Side-chain replacements in a minibinder against a Micromonospora GNAT family N-acetyltransferase

Target acetyltransferase, possibly a single domain: MITTDHAAALAGTWAGFTVRLATTPDDLQAVVALRRRLRRHDAFYDPDGDALRDAVSYVWIAERDGDLVATGRAIPFATGAARSLEIDAPVADIGVDNSFMEIGGLVADPGSGLLAGQAIMRLATAWMAHNTACRRVFGFCRQPVTVFYRRLGFAVRPTPFVPTRSTVSGIPLFLIHRDLAAPV

Starting binder, 67 residues: MSKKEEEELEKLFDEVIKYFRKGDFKKMIKTLIKLIKKFDPETALYAINALFGDMYEDLQNKEKKKK

In silico complex, binder last:
Amino acid sequence: MITTDHAAALAGTWAGFTVRLATTPDDLQAVVALRRRLRRHDAFYDPDGDALRDAVSYVWIAERDGDLVATGRAIPFATGAARSLEIDAPVADIGVDNSFMEIGGLVADPGSGLLAGQAIMRLATAWMAHNTACRRVFGFCRQPVTVFYRRLGFAVRPTPFVPTRSTVSGIPLFLIHRDLAAPV
Amino acid sequence: MSKKEEEELEKLFDEVIKYFRKGDFKKMIKTLIKLIKKFDPETALYAINALFGDMYEDLQNKEKKKK
Repeated sequence: MITTDHAAALAGTWAGFTVRLATTPDDLQAVVALRRRLRRHDAFYDPDGDALRDAVSYVWIAERDGDLVATGRAIPFATGAARSLEIDAPVADIGVDNSFMEIGGLVADPGSGLLAGQAIMRLATAWMAHNTACRRVFGFCRQPVTVFYRRLGFAVRPTPFVPTRSTVSGIPLFLIHRDLAAPV
Repeated sequence: MSKKEEEELEKLFDEVIKYFRKGDFKKMIKTLIKLIKKFDPETALYAINALFGDMYEDLQNKEKKKK
């Protein structure tokens, strides 16, 4: 995982959630445990692939009262590790280049972390715009999730794609993207 | 979702926020019920999540103006 000093790892607080980078092995173990608890039945759950991706990514966590309740990942596209490449997503259609980060792996506890996914998306994107060379973000999601991203300022490509290779083939997905300089 | 469905959802978002800002909670709740009835449960869940975030932001902006 990409890390920084603990003081610089804090992205902020929103709606009672504190958002920060995972910076320690214990942080990452808690992230792995959260994904297993919440996503083990998700067709996109890939813990071995997650371990490889986490190694070259910003791994975000949201906490409430010191409890980890949500996580997300941002992968610099230049790493070549973006999951969109694994599933052969049509990233050229939105002009993805090395100024992008792929956001994904967003999961929140439905009870204790209802707004925590928003907290991550609001605070982590602001942090990355301020602290990295990143200017744009992109990702992919299933159709119902497009509502969430659209309200967070993402453009949603209306034409779905269906992955033809990888463990998730056959699932219709939508590319999402946002310029970090654009108003939210 | 079709383009028409997306436009209808955005109109419902704007109506919920409008009535929330006015304090017209009866009309706000009526509009939320329209949204829940119109769309599948998972889409409605994500829409309500987004709306609660927008409402929180509105309340925070009011608190900042008081200070």

The target site has a hydrophobic patch (P144, V145, V147, F148) bordered by R142, R150 and R151, and a second region formed by W14, A15, L114, L115, Q118 and R122. On the binder's helix 1, L9 and F13 rest on target V147, while E6 and E10 pair with target R150 and R151. Helix 3 runs across both regions, from binder E42 at target R142 to binder Y56 and E57 at target W14. Nothing here has been tested at the bench, and all structures and effects on binding are computed.

Predicted affinity following M1Q/L9W/D54W/Y56A turns out far lower than that of the starting design, the first running best. Originally, binder L9 lies against target V147, D54 pairs with target R151, and Y56 covers target W14 and A15, while M1 makes little contact. The mutant cannot be placed reliably, so crowding by the tryptophans and loss of the tyrosine ring are only possible causes.

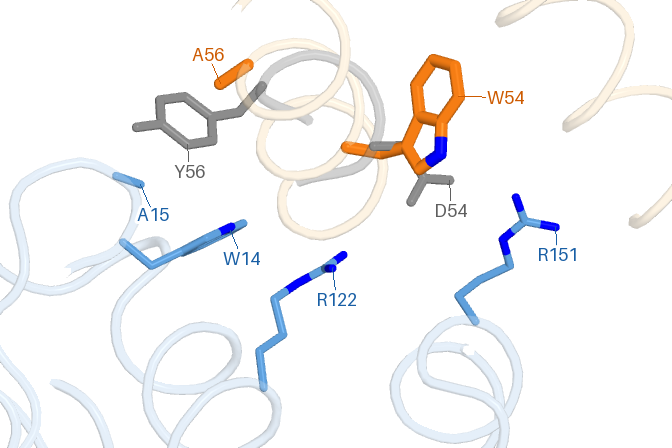
D54W and Y56A overlaid on the earlier pose, with old side chains gray, new ones orange, and target W14, A15, R122 and R151 blue. Each close-up shows one of several predicted models, with close polar atoms joined by dashes; some don't hold up in repeat predictions, and the text doesn't count them.

Y46K/F52Y appears highly detrimental to modelled binding. On helix 3, Y46 covers target P144, V145 and F148, whereas lysine reaches V145 and V147. Tyrosine at 52 keeps target L115 and adds L114. A likely cost is the positive charge placed on a hydrophobic patch edged with arginines.

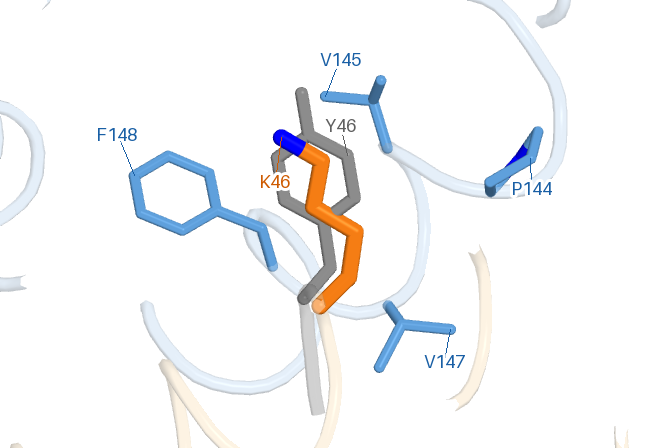
Y46K beside target P144, V145, V147 and F148.

If E42Y/A50K is introduced, binding is expected to weaken sharply. The first replacement removes the acid paired with target R142, and the second puts a long cation where alanine meets target R151. Both plausibly suit a basic surface poorly, though no dependable structure emerges to check this.

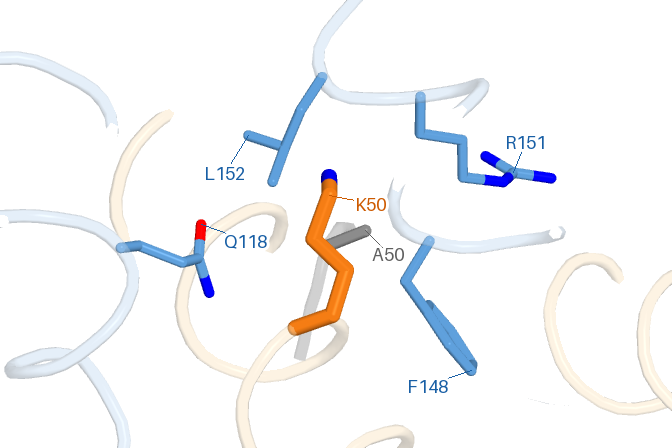
A50K with target Q118, F148, R151 and L152.

The D40N/T43N/A47E/G53D mutant falls far short of the running best in predicted binding. The original residues, in helix 3 and the preceding loop, only graze the target, and the mutant's placement is uncertain. There may be too little room for acids at 47, by target V147, and at 53, by target W14 and L115.

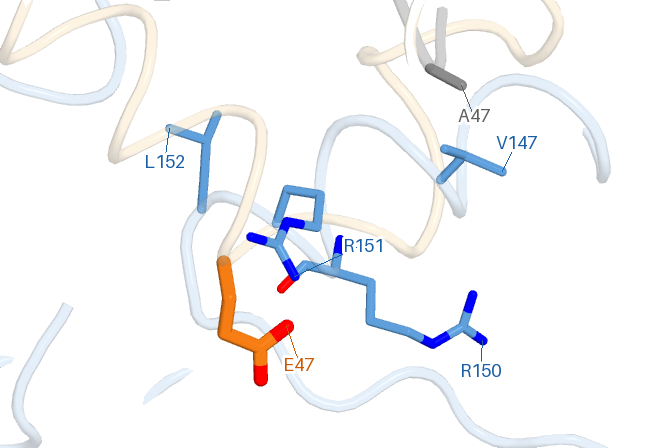
A47E overlaid on the earlier pose, near target V147, R150, R151 and L152.

Computed affinity following E10D/Y46A turns out much higher, and this mutant becomes the running best. Binder D10 pairs with both target R150 and R151, where glutamate reached only R151. A46 keeps just a light touch on the hydrophobic patch. Elsewhere, binder M1 gains target Q143, A47 gains target V147, and binder D14 pairs with target R151 as D54 lets go of it. Removing the ring may let the helices settle closer, but the two replacements cannot be credited separately.

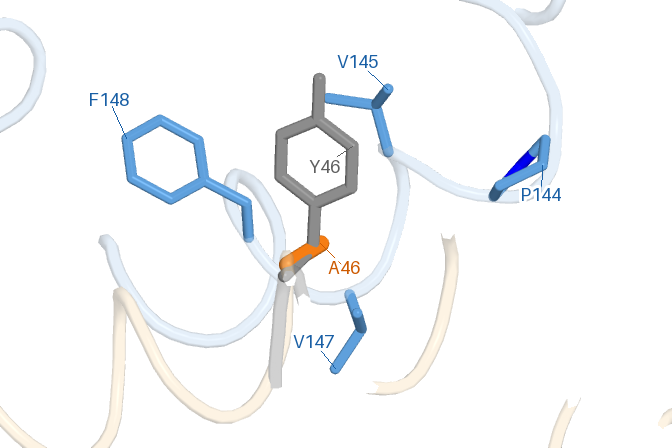
Y46A facing target P144, V145, V147 and F148.

D10E/T43M/A50H/F52P appears severely damaging to predicted binding, and yields no trustworthy complex. It lengthens the acid that bridges two arginines, and enlarges the residues lying on target P144 and R151. Proline also replaces a ring that contacts target L114 and L115, and probably disrupts helix 3.

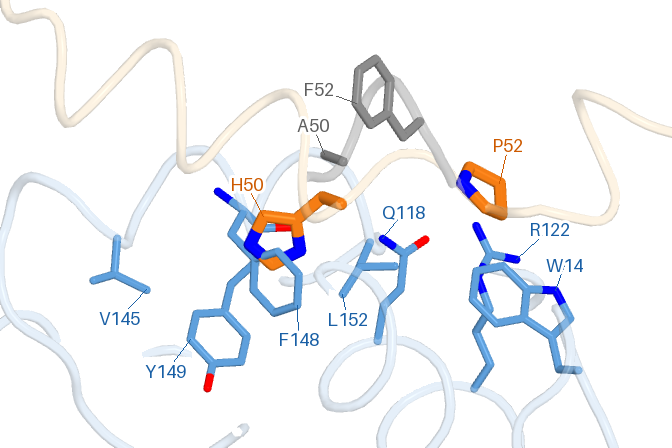
A50H and F52P overlaid on the earlier pose, with target residues including W14, Q118, F148 and L152.

If F13L/I17L is introduced, binding is predicted to improve, and both replacements are carried forward. On helix 1, L13 keeps the phenylalanine's contact with target R151, and L17 brushes that arginine where isoleucine had no steady partner. Binder A50 also gains target F148. These small shifts suggest a better fit without fully explaining the gain.

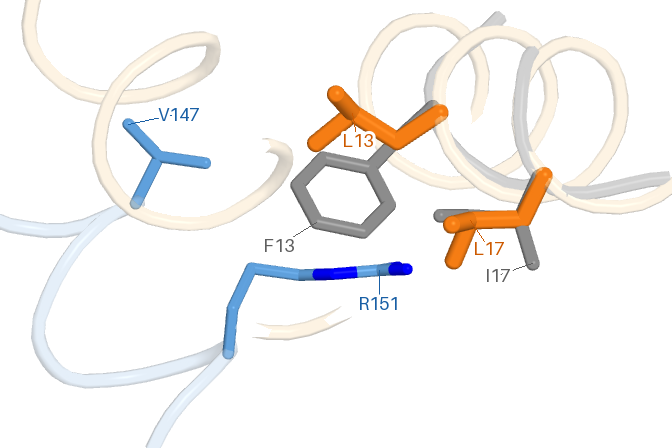
F13L and I17L near target V147 and R151.

The E6V/L13I/G53A/Y56E mutant roughly parallels the running best in modelled binding and is not kept. Position 6 stays marginal, and I13 still meets target R151. A53 rests on target W14 and Q118, which glycine only skims, while E56 stays on target W14 and A15 but loses the hydrogen bond to the A15 backbone. Binder D54 regains target R151, and N49 loses its backbone hydrogen bond to target Q118. Gains and losses may cancel.

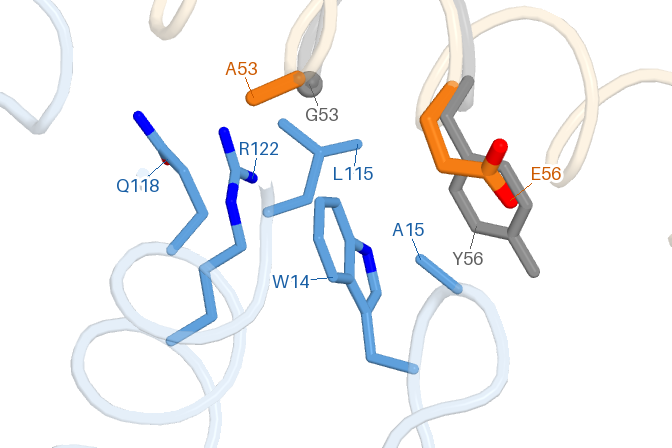
G53A and Y56E with target W14, A15, L115, Q118 and R122.

Predicted affinity following M1F/E6K turns out much lower. F1 keeps the methionine's contact with target Q143 and adds a backbone hydrogen bond. K6 lies against target R150, which glutamate now hardly reaches, and binder D54 loses a salt bridge that the running best makes with target R122. Repulsion between the lysine and target R150 is a reasonable suspect.

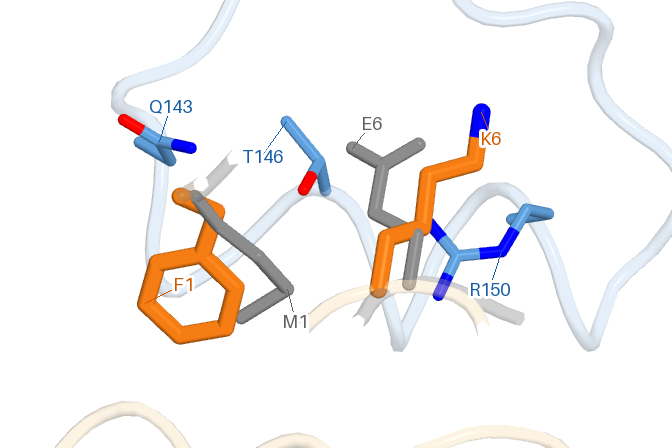
M1F and E6K beside target Q143, T146 and R150.

K4E/E6N/F52L/D54E appears beneficial to computed binding, and all four replacements join the running best. Neutral N6 settles against target R150, and position 52 shifts from target L114 to L115. The longer acid at 54 pairs with target R151 instead of R122. Position 4 has no steady contact in either form, though a negative charge there may suit the basic site from a distance. Which replacement matters most is unresolved.

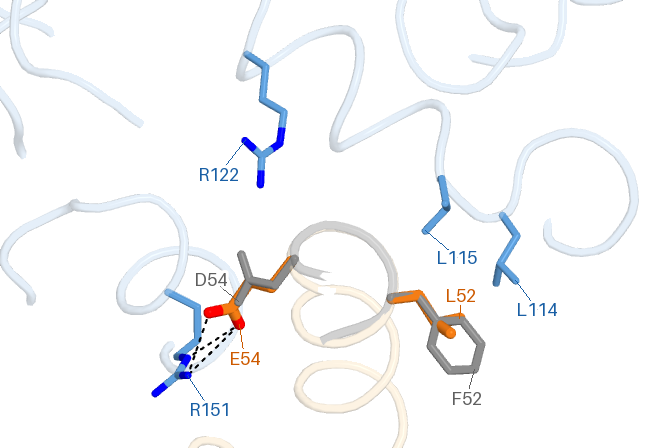
F52L and D54E with target L114, L115, R122 and R151.

If E42F/Y56S is introduced, binding is expected to weaken. F42 keeps target P144 but cannot form the salt bridge to R142. S56 retains target W14 but gives up both packing and hydrogen bonding with A15, and binder L52 leaves target L115. A new salt bridge from binder E57 to target R122 apparently does not make up for this.

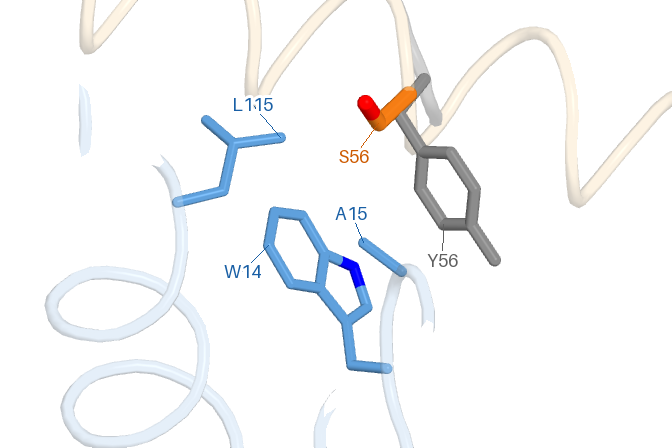
Y56S beside target W14, A15 and L115.

The L9Y/D10A/A50S/E57A mutant greatly underperforms the running best in predicted binding, and its position on the target is unresolved. The alanines remove the groups that pair with target R150 and R151 and hydrogen-bond to target W14. Tyrosine adds bulk by target V147, and serine adds polarity by R151. The loss of both acids may account for much of the drop.

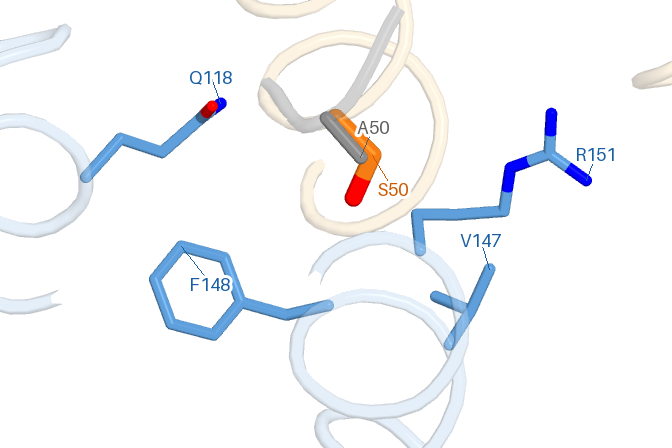
A50S with target Q118, V147, F148 and R151.

Modelled affinity following D10Y/A50V turns out lower. Y10 trades the salt bridges for packing against target V147 and R150, and binder N6 loses that arginine. V50 reaches target F148 and L152 as well as R151. The added nonpolar contact seems not to repay the lost charge pairing.

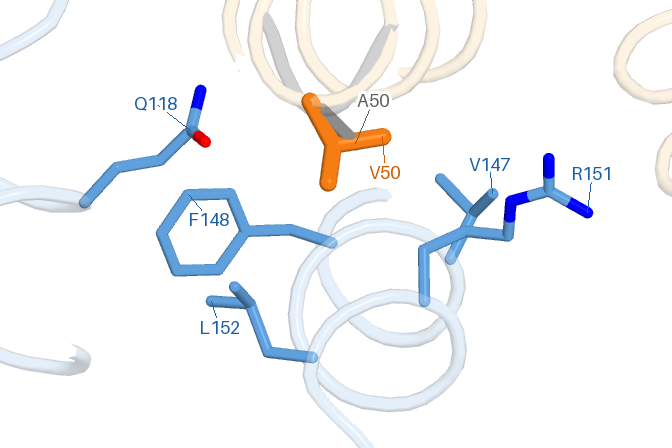
A50V among target Q118, V147, F148, R151 and L152.

D10N/G53Y appears strongly detrimental to predicted binding. Asparagine is about the size of aspartate but uncharged, and it only grazes target R150 and R151. Y53 contacts target W14, Q118 and L152 and hydrogen-bonds to R122, yet binder N49 loses its bond to the target L114 backbone. Either the missing charge or a displaced helix 3 could be responsible.

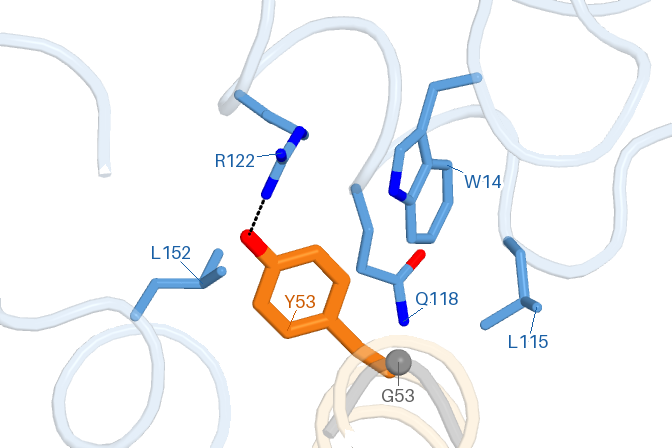
G53Y among target W14, L115, Q118, R122 and L152.

If N6D/L9A/L17M/G53I is introduced, binding is predicted to weaken greatly. D6 gains a salt bridge to target R150 and M17 stays peripheral, but A9 no longer reaches target V147. I53 presses on target L115, Q118, F148 and L152, while binder N49 loses its hydrogen bonds to target L114 and Q118. As with tyrosine, bulk at 53 may gain contact at the expense of N49.

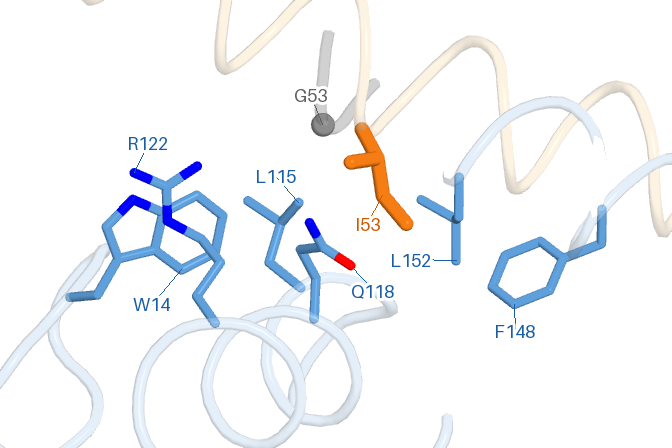
G53I among target W14, L115, Q118, R122, F148 and L152.

The best design overall carries K4E/E6N/E10D/F13L/I17L/Y46A/F52L/D54E. It is predicted to bind far better than the start, and its interface is modelled with confidence.

Final binder: MSKEENEELDKLLDEVLKYFRKGDFKKMIKTLIKLIKKFDPETALAAINALLGEMYEDLQNKEKKKK

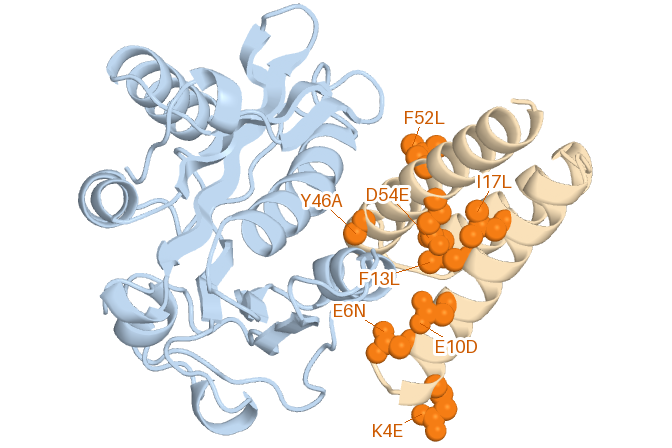
The final complex, with the target pale blue, the binder pale orange and side chains that differ from the start as orange spheres.

The predictions favor a binder that meets the target's arginines with acids, although every mutant combines replacements, so each preference is an inference. Binder D10 pairs with target R150 and R151, binder D14 and E54 with target R151, and binder E42 with target R142. Medium-sized hydrophobic side chains suit binder positions 9, 13 and 52, where leucines lie on target V147, R151 and L115. Binder N49 supplies hydrogen bonds to target L114 and Q118. Binder Y56 and E57 hold the end of the site at target W14 and A15, though glutamate at 56 is tolerated in one combination.

Along the contact face of helix 3, the predictions favor small residues: alanine at 46, 47 and 50, and glycine or perhaps alanine at 53. They argue against lysine at binder positions 6, 46 or 50, proline within helix 3, removal of the acids at 10 or 42, and large side chains at 53, whose extra contacts come with lost hydrogen bonds at N49.